# Design review: an antibody Fv against a DUF4148 protein

The target is a DUF4148 domain-containing protein from Cyanophyceae: MLKYFTFAAVGLSTLMLPMAAQAGELTQREIHQERRIAQGVKSGELNPQELRNLQRREASIAAQRFRFAHNGNGLQPWERRIVNQRLDNVSHSIYKDKHD

The starting binder is an antibody Fv with a heavy and a light chain: VH: EVQLVESGGDLVKPGGSLKLSCAASRFTSSNYAMSWVRQTPDKRLEWVATISSDGSNKYYPDSVKGRFTISRDNAKNTLYLQMSSLRSEDTAMYYCARNYFFILEYWGQGTSVTVSS VL: DVVMTQTPLSLPVSLGDQASISCRSSQSIDEFLIFNSLHWYLQKPGQSPKVLMYKHYNLESGVSDRFSGSGSGTDFTLKISRVEAEDLGVYFCSQSYFYPYTFGAGTKLELK

Folding the sequences together gives this model.
Amino acid sequence: MLKYFTFAAVGLSTLMLPMAAQAGELTQREIHQERRIAQGVKSGELNPQELRNLQRREASIAAQRFRFAHNGNGLQPWERRIVNQRLDNVSHSIYKDKHD
Amino acid sequence: EVQLVESGGDLVKPGGSLKLSCAASRFTSSNYAMSWVRQTPDKRLEWVATISSDGSNKYYPDSVKGRFTISRDNAKNTLYLQMSSLRSEDTAMYYCARNYFFILEYWGQGTSVTVSS
Amino acid sequence: DVVMTQTPLSLPVSLGDQASISCRSSQSIDEFLIFNSLHWYLQKPGQSPKVLMYKHYNLESGVSDRFSGSGSGTDFTLKISRVEAEDLGVYFCSQSYFYPYTFGAGTKLELK
């Protein structure tokens, strides 16, 4: 029951928010994108299909960042670049979905 | 409390047109997505249309796409449904609703549309 | 289109009874943590439908503890632990996971 309806501050990354506050810039970008998605759902600019696609991609990015950070060498610059590129692509998709 | 009042329902012949209105009060409609839902004589509910808070996005099921147009005038706090090429299966009580995310949080009292020869 | 099948279509009860209403979807409805994709509405006699919200996403104290929802995938249930006169009417389930949004045919909760 408690997991069925949440807002942007607790949304997709509810299980990841404590780690996000500690993980720095990339985690803050992920939280920002979640807020944009939630705002788009609230305004009706995003439909259920677009929401599902964006959330799946956000979860994949968060999982990849977590694996990069915990593979024994910490988050390397080239790994950070990969995550940032994926976040840029999602940011563009959120904009496009809100405007189509 | 939130108030939604539909109007414009009428008896029309097949192929005809009709424009429904929904007057919103006691809230600022420009902050919310809004929807039309209809209840057919057999009491079934069918989603008809949804419009984003600023009117930039509109969504319809295939059953009405191309025949119905949802619109809004946020300065007048009013939602519209323009219906054309009406069919007998469009006969229903038409409700407007205020969205809270994907939930239809508040519903009006409805306006009756009858399409018959 | 996702077909929502409610059973029973009519549920006669006495006041104080426990009631259970089933809703099945023709496709699996996944849940994401940020929104609820299955909803319940109550239409009392002579009224328009009204959302029946679980207390966690309805912050008002008016939501009765007597109502509980459960289920996942394709099978969903609404339970009323003790039926009161204010609970009588037609209950509709609805899904918003797939376009188009679709509703069940309704379950009429009525006195024996």
């Amino acid at each position: 029951m408690l997991k069925y309806f949440t807002f942007a501050a607790v949304g997709l990354s509810t299980l990841m928010l404590p780690m996000a506050a500690q993980a720095g810039e990339l985690t803050q970008r992920e939280i920002h994108q979640e807020r944009r998605i939630a705002q788009g759902v609230k305004s009706g600019e995003l439909n259920p299909q677009e929401l599902r696609n964006l959330q799946r991609r956000e979860a994949s990015i968060a999982a990849q960042r977590f694996r990069f950070a915990h593979n024994g060498n910490g988050l390397q610059p080239w790994e950070r670049r990969i995550v940032n590129q994926r976040l840029d692509n999602v940011s563009h998709s959120i904009y496009k979905d809100k405007h189509d | 409390e939130v108030q939604l009042v539909e109007s414009g329902g009428d008896l029309v012949k097949p192929g005809g047109s009709l424009k429904l209105s929904c007057a919103a009060s006691r809230f600022t409609s420009s902050n919310y997505a809004m929807s039309w839902v209809r209840q057919t004589p057999d009491k079934r509910l069918e989603w008809v249309a949804t419009i984003s808070s600023d009117g930039s996005n509109k969504y319809y099921p295939d059953s009405v796409k191309g025949r119905f147009t949802i619109s809004r005038d946020n300065a007048k706090n009013t939602l519209y449904l323009q219906m054309s090429s009406l069919r007998s299966e469009d006969t229903a009580m038409y409700y407007c609703a205020r969205n809270y995310f994907f939930i239809l949080e508040y519903w009006g009292q409805g306006t009756s549309v009858t399409v018959s020869s | 289109d996702v077909v929502m099948t409610q059973t029973p279509l009519s549920l006669p009860v006495s006041l104080g009874d426990q009631a259970s209403i089933s809703c099945r979807s023709s496709q699996s409805i996944d849940e994401f943590l940020i929104f609820n994709s299955l909803h319940w509405y109550l239409q009392k006699p002579g009224q328009s439908p009204k959302v029946l919200m679980y207390k966690h996403y309805n912050l008002e104290s008016g939501v009765s503890d007597r109502f509980s929802g459960s289920g996942s995938g394709t099978d969903f249930t609404l339970k009323i632990s003790r039926v009161e006169a204010e609970d009588l009417g037609v209950y509709f389930c609805s899904q918003s996971y797939f376009y188009p949004y679709t509703f069940g045919a309704g379950t009429k909760l009525e006195l024996k």

The site combines helical target residues, including Ala38, Val41, Lys42, Ser43, Pro48, Leu51, Arg52, Gln55 and Arg56, with the loop from Gly44 to Asn47. It also takes in part of the N-terminal stretch from Lys3 to Ala8, and the C-terminal residues Asp97 to Asp100.

Numbering runs sequentially along each chain and follows no antibody scheme. Each variant is made from and compared with the parent sequence, meaning the best design so far. However plausible, the structures and binding effects described here are all computed rather than measured.

## Light Y101P

Light Y101P is introduced into CDR-L3, and the predicted outcome is a decline in binding. Neither the starting design nor the variant can be placed reliably on the target, so contacts offer no explanation. Proline removes an aromatic ring and restricts the backbone, and either effect might matter. Light Tyr101 stays.

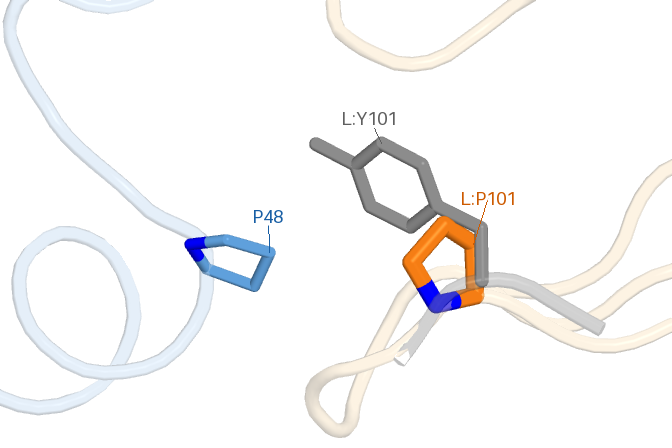
Light Y101P is shown with target Pro48, with the old side chain in gray, the new one in orange and the target in blue. Dashes in these pictures mark polar contacts in a single prediction; the text goes by what most predictions agree on, which may be fewer bonds.

## Light L33Y

With light L33Y in CDR-L1, predicted binding shows essentially no change from the parent sequence. The binding geometry is uncertain with either leucine or the larger, more polar tyrosine, and the mutation is dropped.

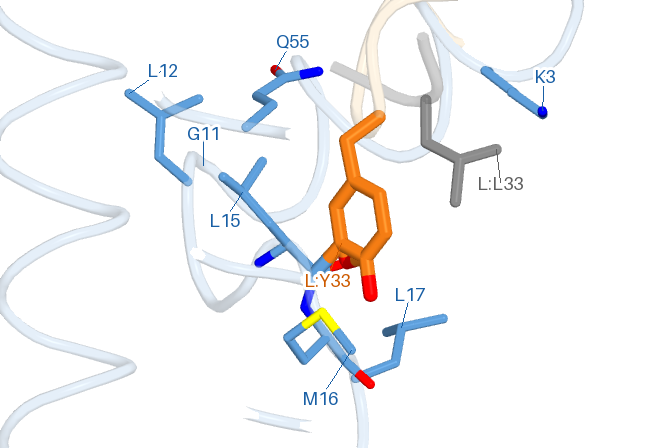
Light L33Y is shown with target Lys3, Gly11, Leu12, Leu15, Met16, Leu17 and Gln55.

## Heavy S53T + Y100W

In terms of modelled binding, heavy S53T + Y100W leaves the binder about on par with the parent sequence. An added methyl group in CDR-H2 and a larger ring in CDR-H3 still yield no dependable placement. Neither mutation is kept from this variant.

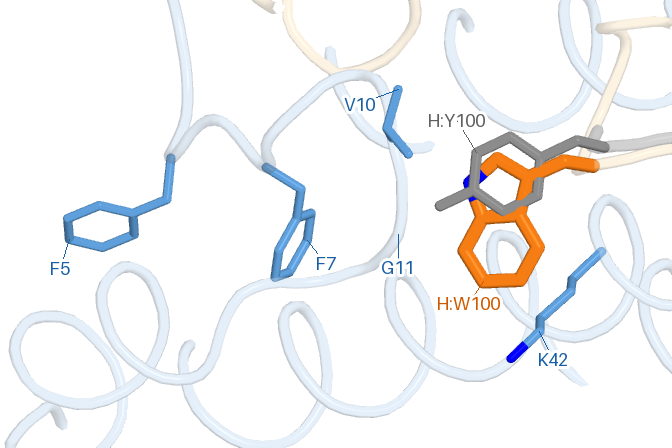
Heavy Y100W is shown with target Phe5, Phe7, Val10, Gly11 and Lys42.

## Heavy N57K

The heavy N57K variant is predicted to bind better, and the Fv now has a well-defined pose. In CDR-H2, heavy Lys57 hydrogen-bonds to the backbone of target Glu45 and Asp97, lies against Glu45 and Asp100, and forms salt bridges with Glu50 and Asp100.

Lysine's reach and positive charge probably suit this acidic patch, where the target's loop meets its C-terminus. This variant becomes the parent sequence.

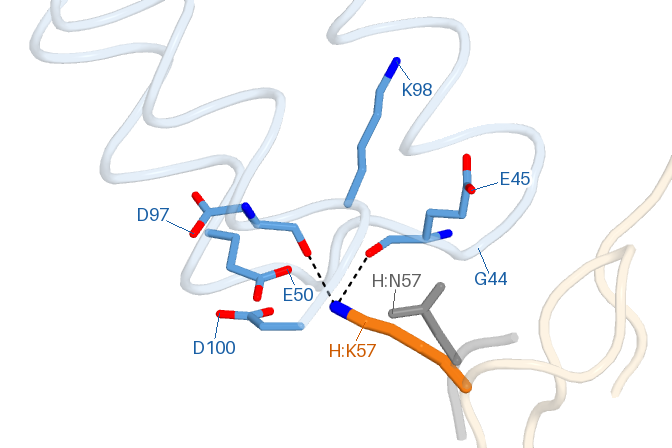
Heavy N57K is shown with target Gly44, Glu45, Glu50, Asp97, Lys98 and Asp100.

## Light F32Y + F35Y

Light F32Y + F35Y adds hydroxyl groups to CDR-L1, and predicted binding is about unchanged. Light Phe32 rests against target Pro48, Leu51, Arg52 and Gln55, whereas Tyr32 finds no lasting contact. Light Phe35 meets target Val41 and Leu51, and Tyr35 keeps only Leu51.

As the pose shifts, light Ile34 trades target Ala38 for Gln55, and light Glu31 gains a salt bridge with target Arg56. These gains may offset the lost packing. Both phenylalanines stay.

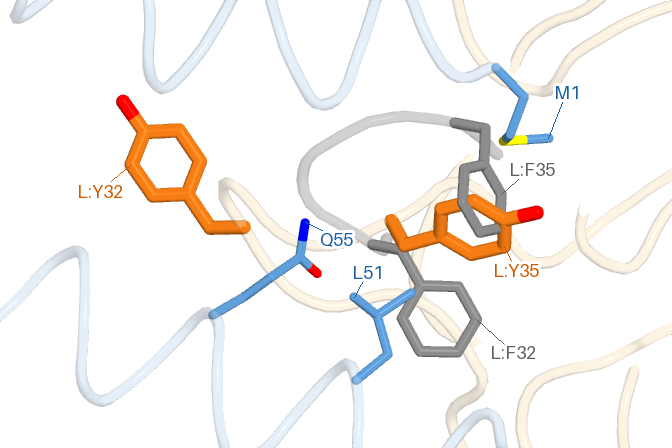
Light F32Y + F35Y is shown with target Met1, Leu51 and Gln55, with the old binder overlaid on the new pose.

## Light K55I

For light K55I, the prediction is no real change from the parent sequence. The pose moves, but neither the charged lysine nor the hydrophobic isoleucine consistently touches the target from this CDR-L2 position, which may explain the indifference. Light Lys55 is retained.

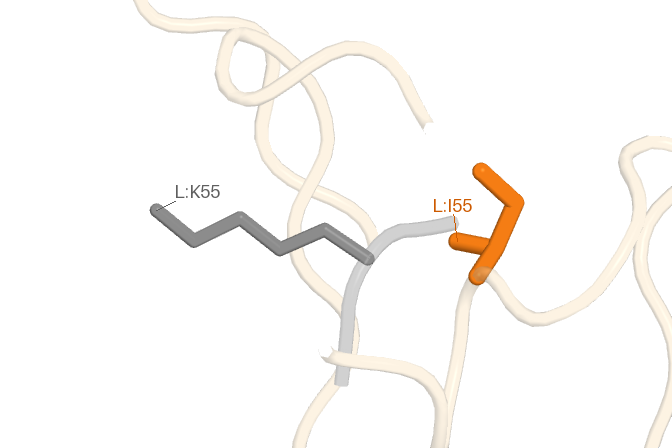
Light K55I is shown with the old binder overlaid on the new pose and no target residue near enough to draw.

## Heavy S52N + light H56F

Heavy S52N + light H56F is expected to make the binder inferior to the parent sequence. Heavy Ser52 in CDR-H2 sits against target Gly44, while light His56 in CDR-L2 has no stable target partner. The variant can no longer be placed reliably.

Asparagine may be too bulky for a close approach to glycine, but its effect cannot be separated from that of the light mutation. Both are discarded.

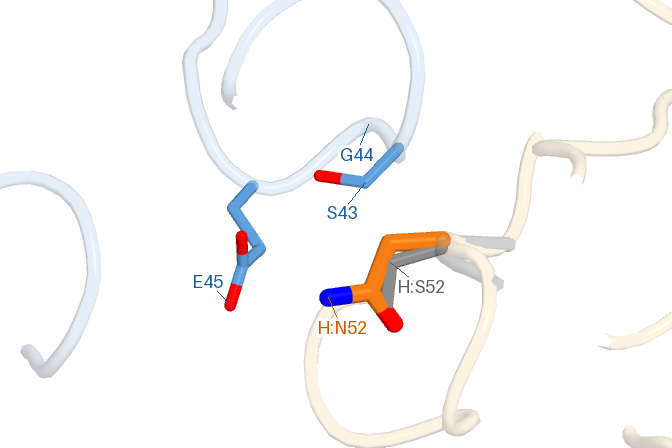
Heavy S52N is shown with target Ser43, Gly44 and Glu45, with the variant overlaid on the earlier design's pose.

## Heavy F101V + F102I

The heavy F101V + F102I variant is predicted to bind worse. In the parent sequence's CDR-H3, heavy Phe101 covers target Ala38, Val41 and Lys42, and heavy Phe102 covers target Val41, Asn47, Pro48 and Leu51. With the replacements, the pose becomes uncertain.

Valine and isoleucine are still hydrophobic, so this largely nonpolar surface probably needs the size or flat shape of at least one ring. Both phenylalanines are kept.

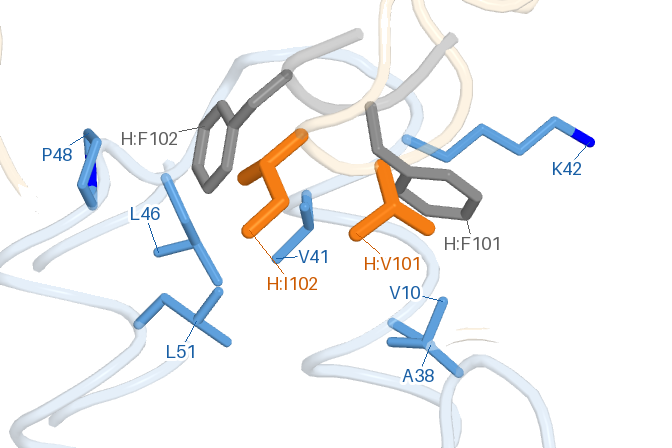
Heavy F101V + F102I is shown with target Val10, Ala38, Val41, Lys42, Leu46, Pro48 and Leu51.

## Heavy S52R + light Y101N

Heavy S52R + light Y101N is introduced, and the outcome is a large decline in predicted binding. Beforehand, heavy Ser52 contacts target Gly44 and light Tyr101 contacts target Pro48. Afterward, no trustworthy pose remains.

Arginine may crowd the target loop, as suspected for asparagine at heavy position 52. Losing the ring at light position 101 may also cost something, as it may with proline. The pair does not separate these possibilities, and neither mutation is adopted.

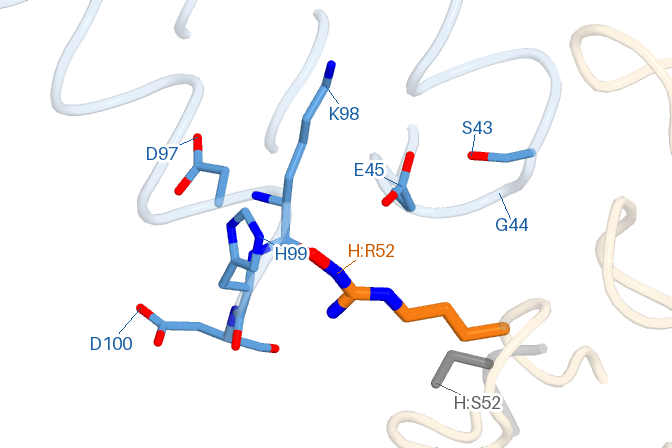
Heavy S52R is shown with target Ser43 to Glu45 and Asp97 to Asp100.

## Heavy S53T + D54S

With heavy S53T + D54S in CDR-H2, predicted binding improves on the parent sequence. Heavy Thr53 preserves serine's packing and backbone-to-backbone hydrogen bond with target Ser43. Heavy Asp54 holds a negative charge near target Glu45, whereas the neutral Ser54 makes no persistent contact. Elsewhere, heavy Phe102 loses touch with target Asn47.

Relief of charge repulsion is the likeliest explanation, since threonine adds no new partner, although D54S is not tested alone. Both mutations are carried forward.

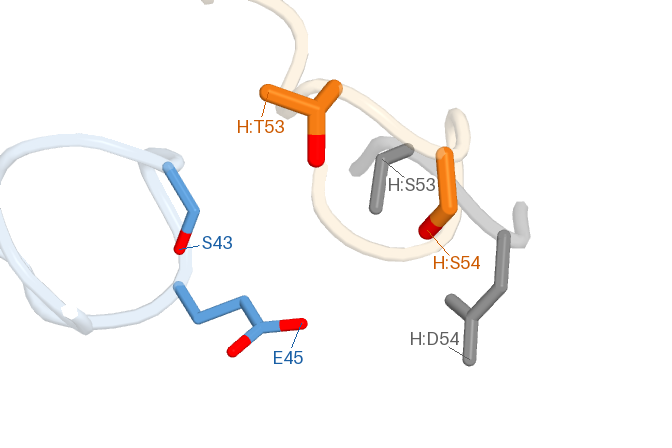
Heavy S53T + D54S is shown with target Ser43 and Glu45.

## Light L38G

In terms of modelled binding, light L38G makes the binder superior to the parent sequence. Neither leucine nor glycine at this CDR-L1 position holds a contact with the target, yet the pose changes. Heavy Tyr100 gains packing with target Tyr4 and Lys42, and heavy Phe101 also reaches Tyr4. Meanwhile, light Phe35 leaves target Ala38 and Val41, and light Tyr101 eases away from target Pro48.

The effect appears indirect: removing the side chain may let the loops settle so that CDR-H3 meets the target's N-terminal stretch. Light Gly38 joins the parent sequence.

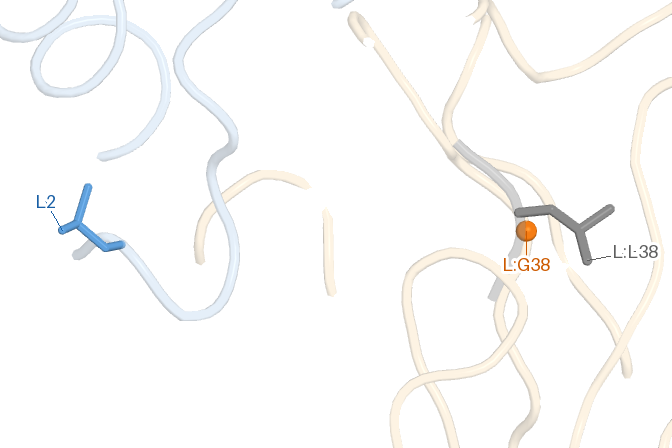
Light L38G is shown with target Leu2.

## Heavy A33H + light E31N

For heavy A33H + light E31N, the interface is predicted to be weaker. Heavy Ala33 in CDR-H1 only grazes target Lys42, Ser43 and Gly44, and histidine makes fuller contact with Ser43 and Gly44. In CDR-L1, light Glu31 has packing and a salt bridge with target Arg56, which light Asn31 scarcely reaches.

The lost charge pair is a plausible cause, though histidine could also fit poorly despite its added contact. Both mutations are dropped.

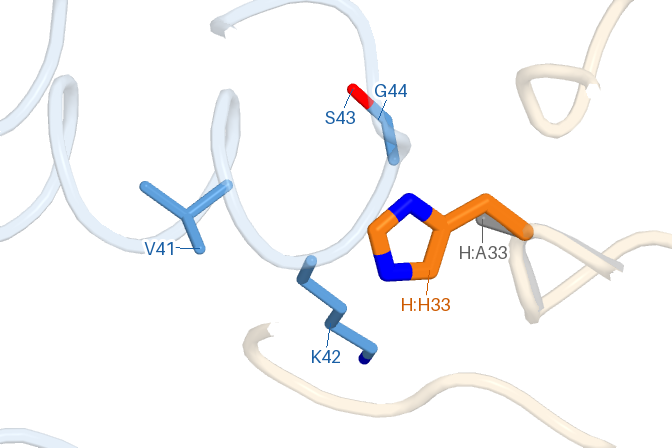
Heavy A33H is shown with target Val41, Lys42, Ser43 and Gly44.

## Heavy E105R

Heavy E105R reverses a charge in CDR-H3, and predicted binding declines. Heavy Glu105 lies against target Tyr4 and hydrogen-bonds to it, while arginine finds no regular partner. The pose shifts, heavy Tyr100 loses target Tyr4 and Lys42, and heavy Phe101 loses Tyr4.

These are the same contacts gained with light L38G, which suggests that the glutamate helps hold target Tyr4 against the loop. Heavy Glu105 stays.

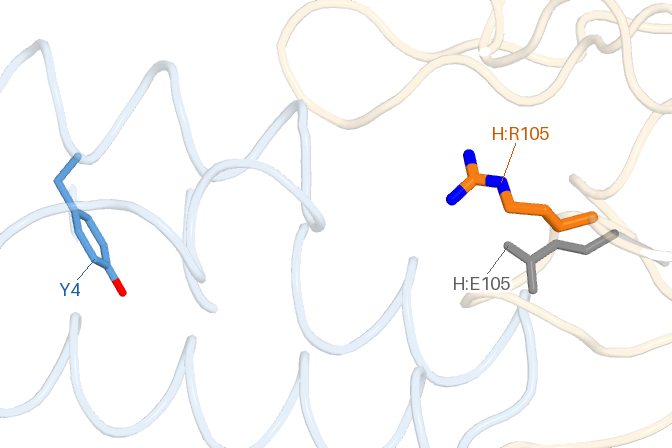
Heavy E105R is shown with target Tyr4.

## Heavy K57N

Heavy K57N restores the starting residue, and the prediction is a regression from the parent sequence. Heavy Lys57 hydrogen-bonds to the backbone of target Glu45 and Asp97 and rests against Asp100. Asparagine merely brushes target Gly44 and Glu45.

The shorter, neutral side chain apparently cannot link the target's loop and C-terminus. Lysine is retained, now supported by single mutations in both directions.

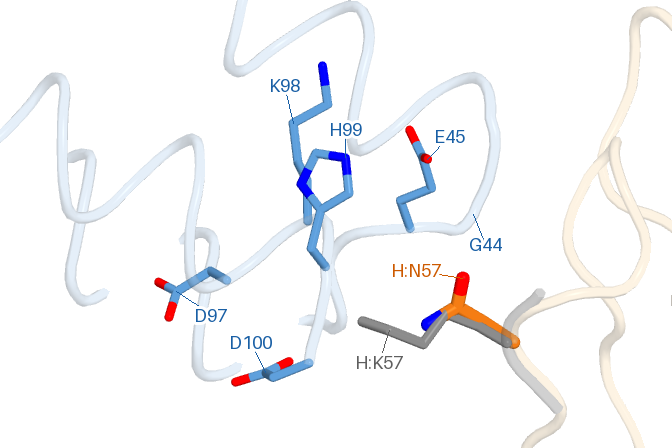
Heavy K57N is shown with target Gly44, Glu45 and Asp97 to Asp100.

## Heavy T53Y + K57Q

Heavy T53Y + K57Q is expected to make the binder far inferior to the parent sequence. Heavy Tyr53 keeps the backbone hydrogen bond and packing with target Ser43 and adds contact with Glu45. Heavy Gln57 loses lysine's hydrogen bonds and only skims target Gly44, Glu45 and Lys98 to Asp100.

Glutamine is longer than asparagine but also neutral, so lysine's charged tip probably matters. The bulky tyrosine may contribute to the size of the drop. Neither mutation is kept.

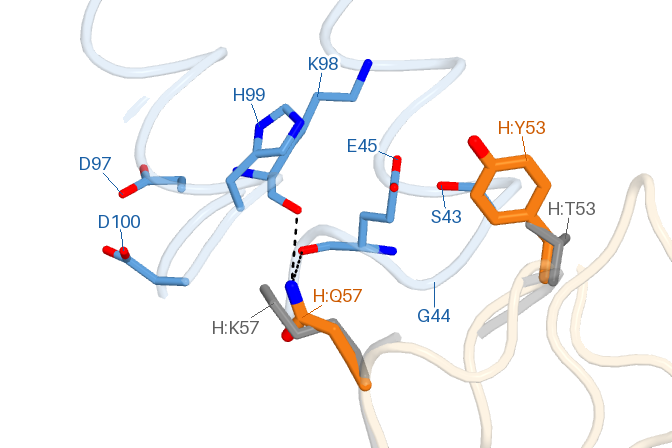
Heavy T53Y + K57Q is shown with target Ser43 to Glu45 and Asp97 to Asp100.

## Light F98N + Y101F

The light F98N + Y101F variant is predicted to bind better. In CDR-L3, light Phe98 leans against target Arg52, whereas Asn98 hydrogen-bonds to it. Light position 101 makes only glancing contact with target Pro48 as either tyrosine or phenylalanine.

An amide oxygen is a natural partner for arginine and may account for the gain, although removing the tyrosine hydroxyl while keeping the ring could also help. Both mutations are carried forward.

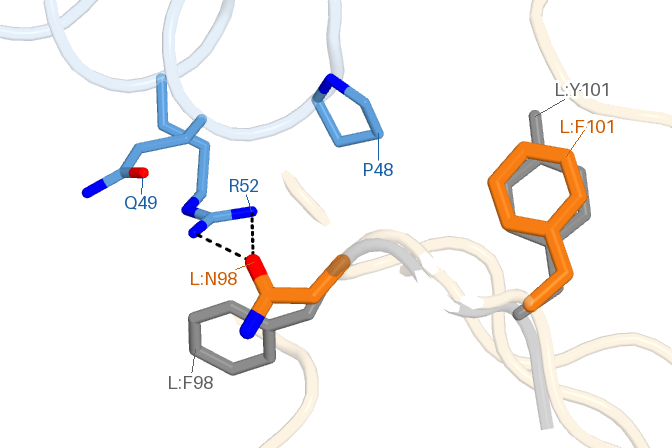
Light F98N + Y101F is shown with target Pro48, Gln49 and Arg52.

## The resulting design

The best design overall carries heavy S53T + D54S + N57K and light L38G + F98N + Y101F: VH: EVQLVESGGDLVKPGGSLKLSCAASRFTSSNYAMSWVRQTPDKRLEWVATISTSGSKKYYPDSVKGRFTISRDNAKNTLYLQMSSLRSEDTAMYYCARNYFFILEYWGQGTSVTVSS VL: DVVMTQTPLSLPVSLGDQASISCRSSQSIDEFLIFNSGHWYLQKPGQSPKVLMYKHYNLESGVSDRFSGSGSGTDFTLKISRVEAEDLGVYFCSQSYNYPFTFGAGTKLELK

It is predicted to bind far better than the starting design, and its interface is modelled with confidence.

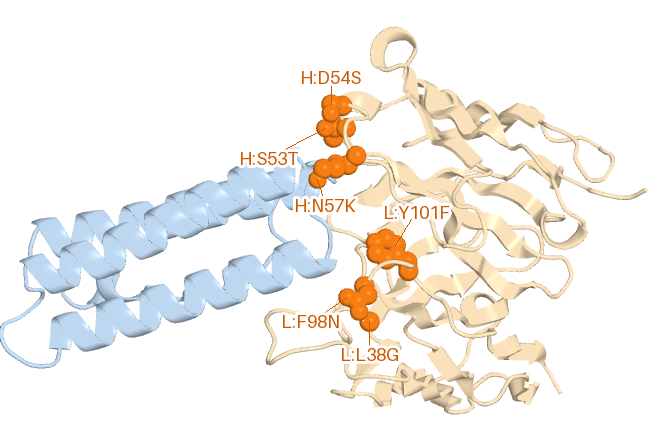
The whole final complex is shown with the target in pale blue, the binder in pale orange and the side chains that differ from the start as orange spheres.

## What this target wants from a binder

At the acidic patch, the predictions favor lysine at heavy position 57, reaching the backbone of target Glu45 and Asp97, and a neutral residue at heavy position 54. Compact side chains appear to suit the neighboring turn, where heavy Ser52 and Thr53 meet target Gly44 and Ser43.

On the helical surface from target Ala38 to Leu51, they favor the aromatic pair heavy Phe101 and Phe102. Target Tyr4 is another focus, contacted by heavy Tyr100, Phe101, Ile103 and Glu105 and by light Tyr54, Lys55 and Glu60. Glycine at light position 38 seems to encourage this arrangement indirectly. Light Lys55 engages the target in the final pose, so its earlier tolerance of isoleucine may no longer hold.

For the target's basic residues, the predictions favor acidic or polar partners: light Glu31 for Arg56, light Glu60 for Lys3 and light Asn98 for Arg52.

The clearest things to avoid, on the evidence of single mutations, are asparagine at heavy position 57, arginine at heavy position 105 and proline at light position 101. With less certainty, paired mutations argue against enlarging heavy Ser52, shrinking the CDR-H3 phenylalanines, replacing heavy Lys57 with glutamine or neutralizing light Glu31.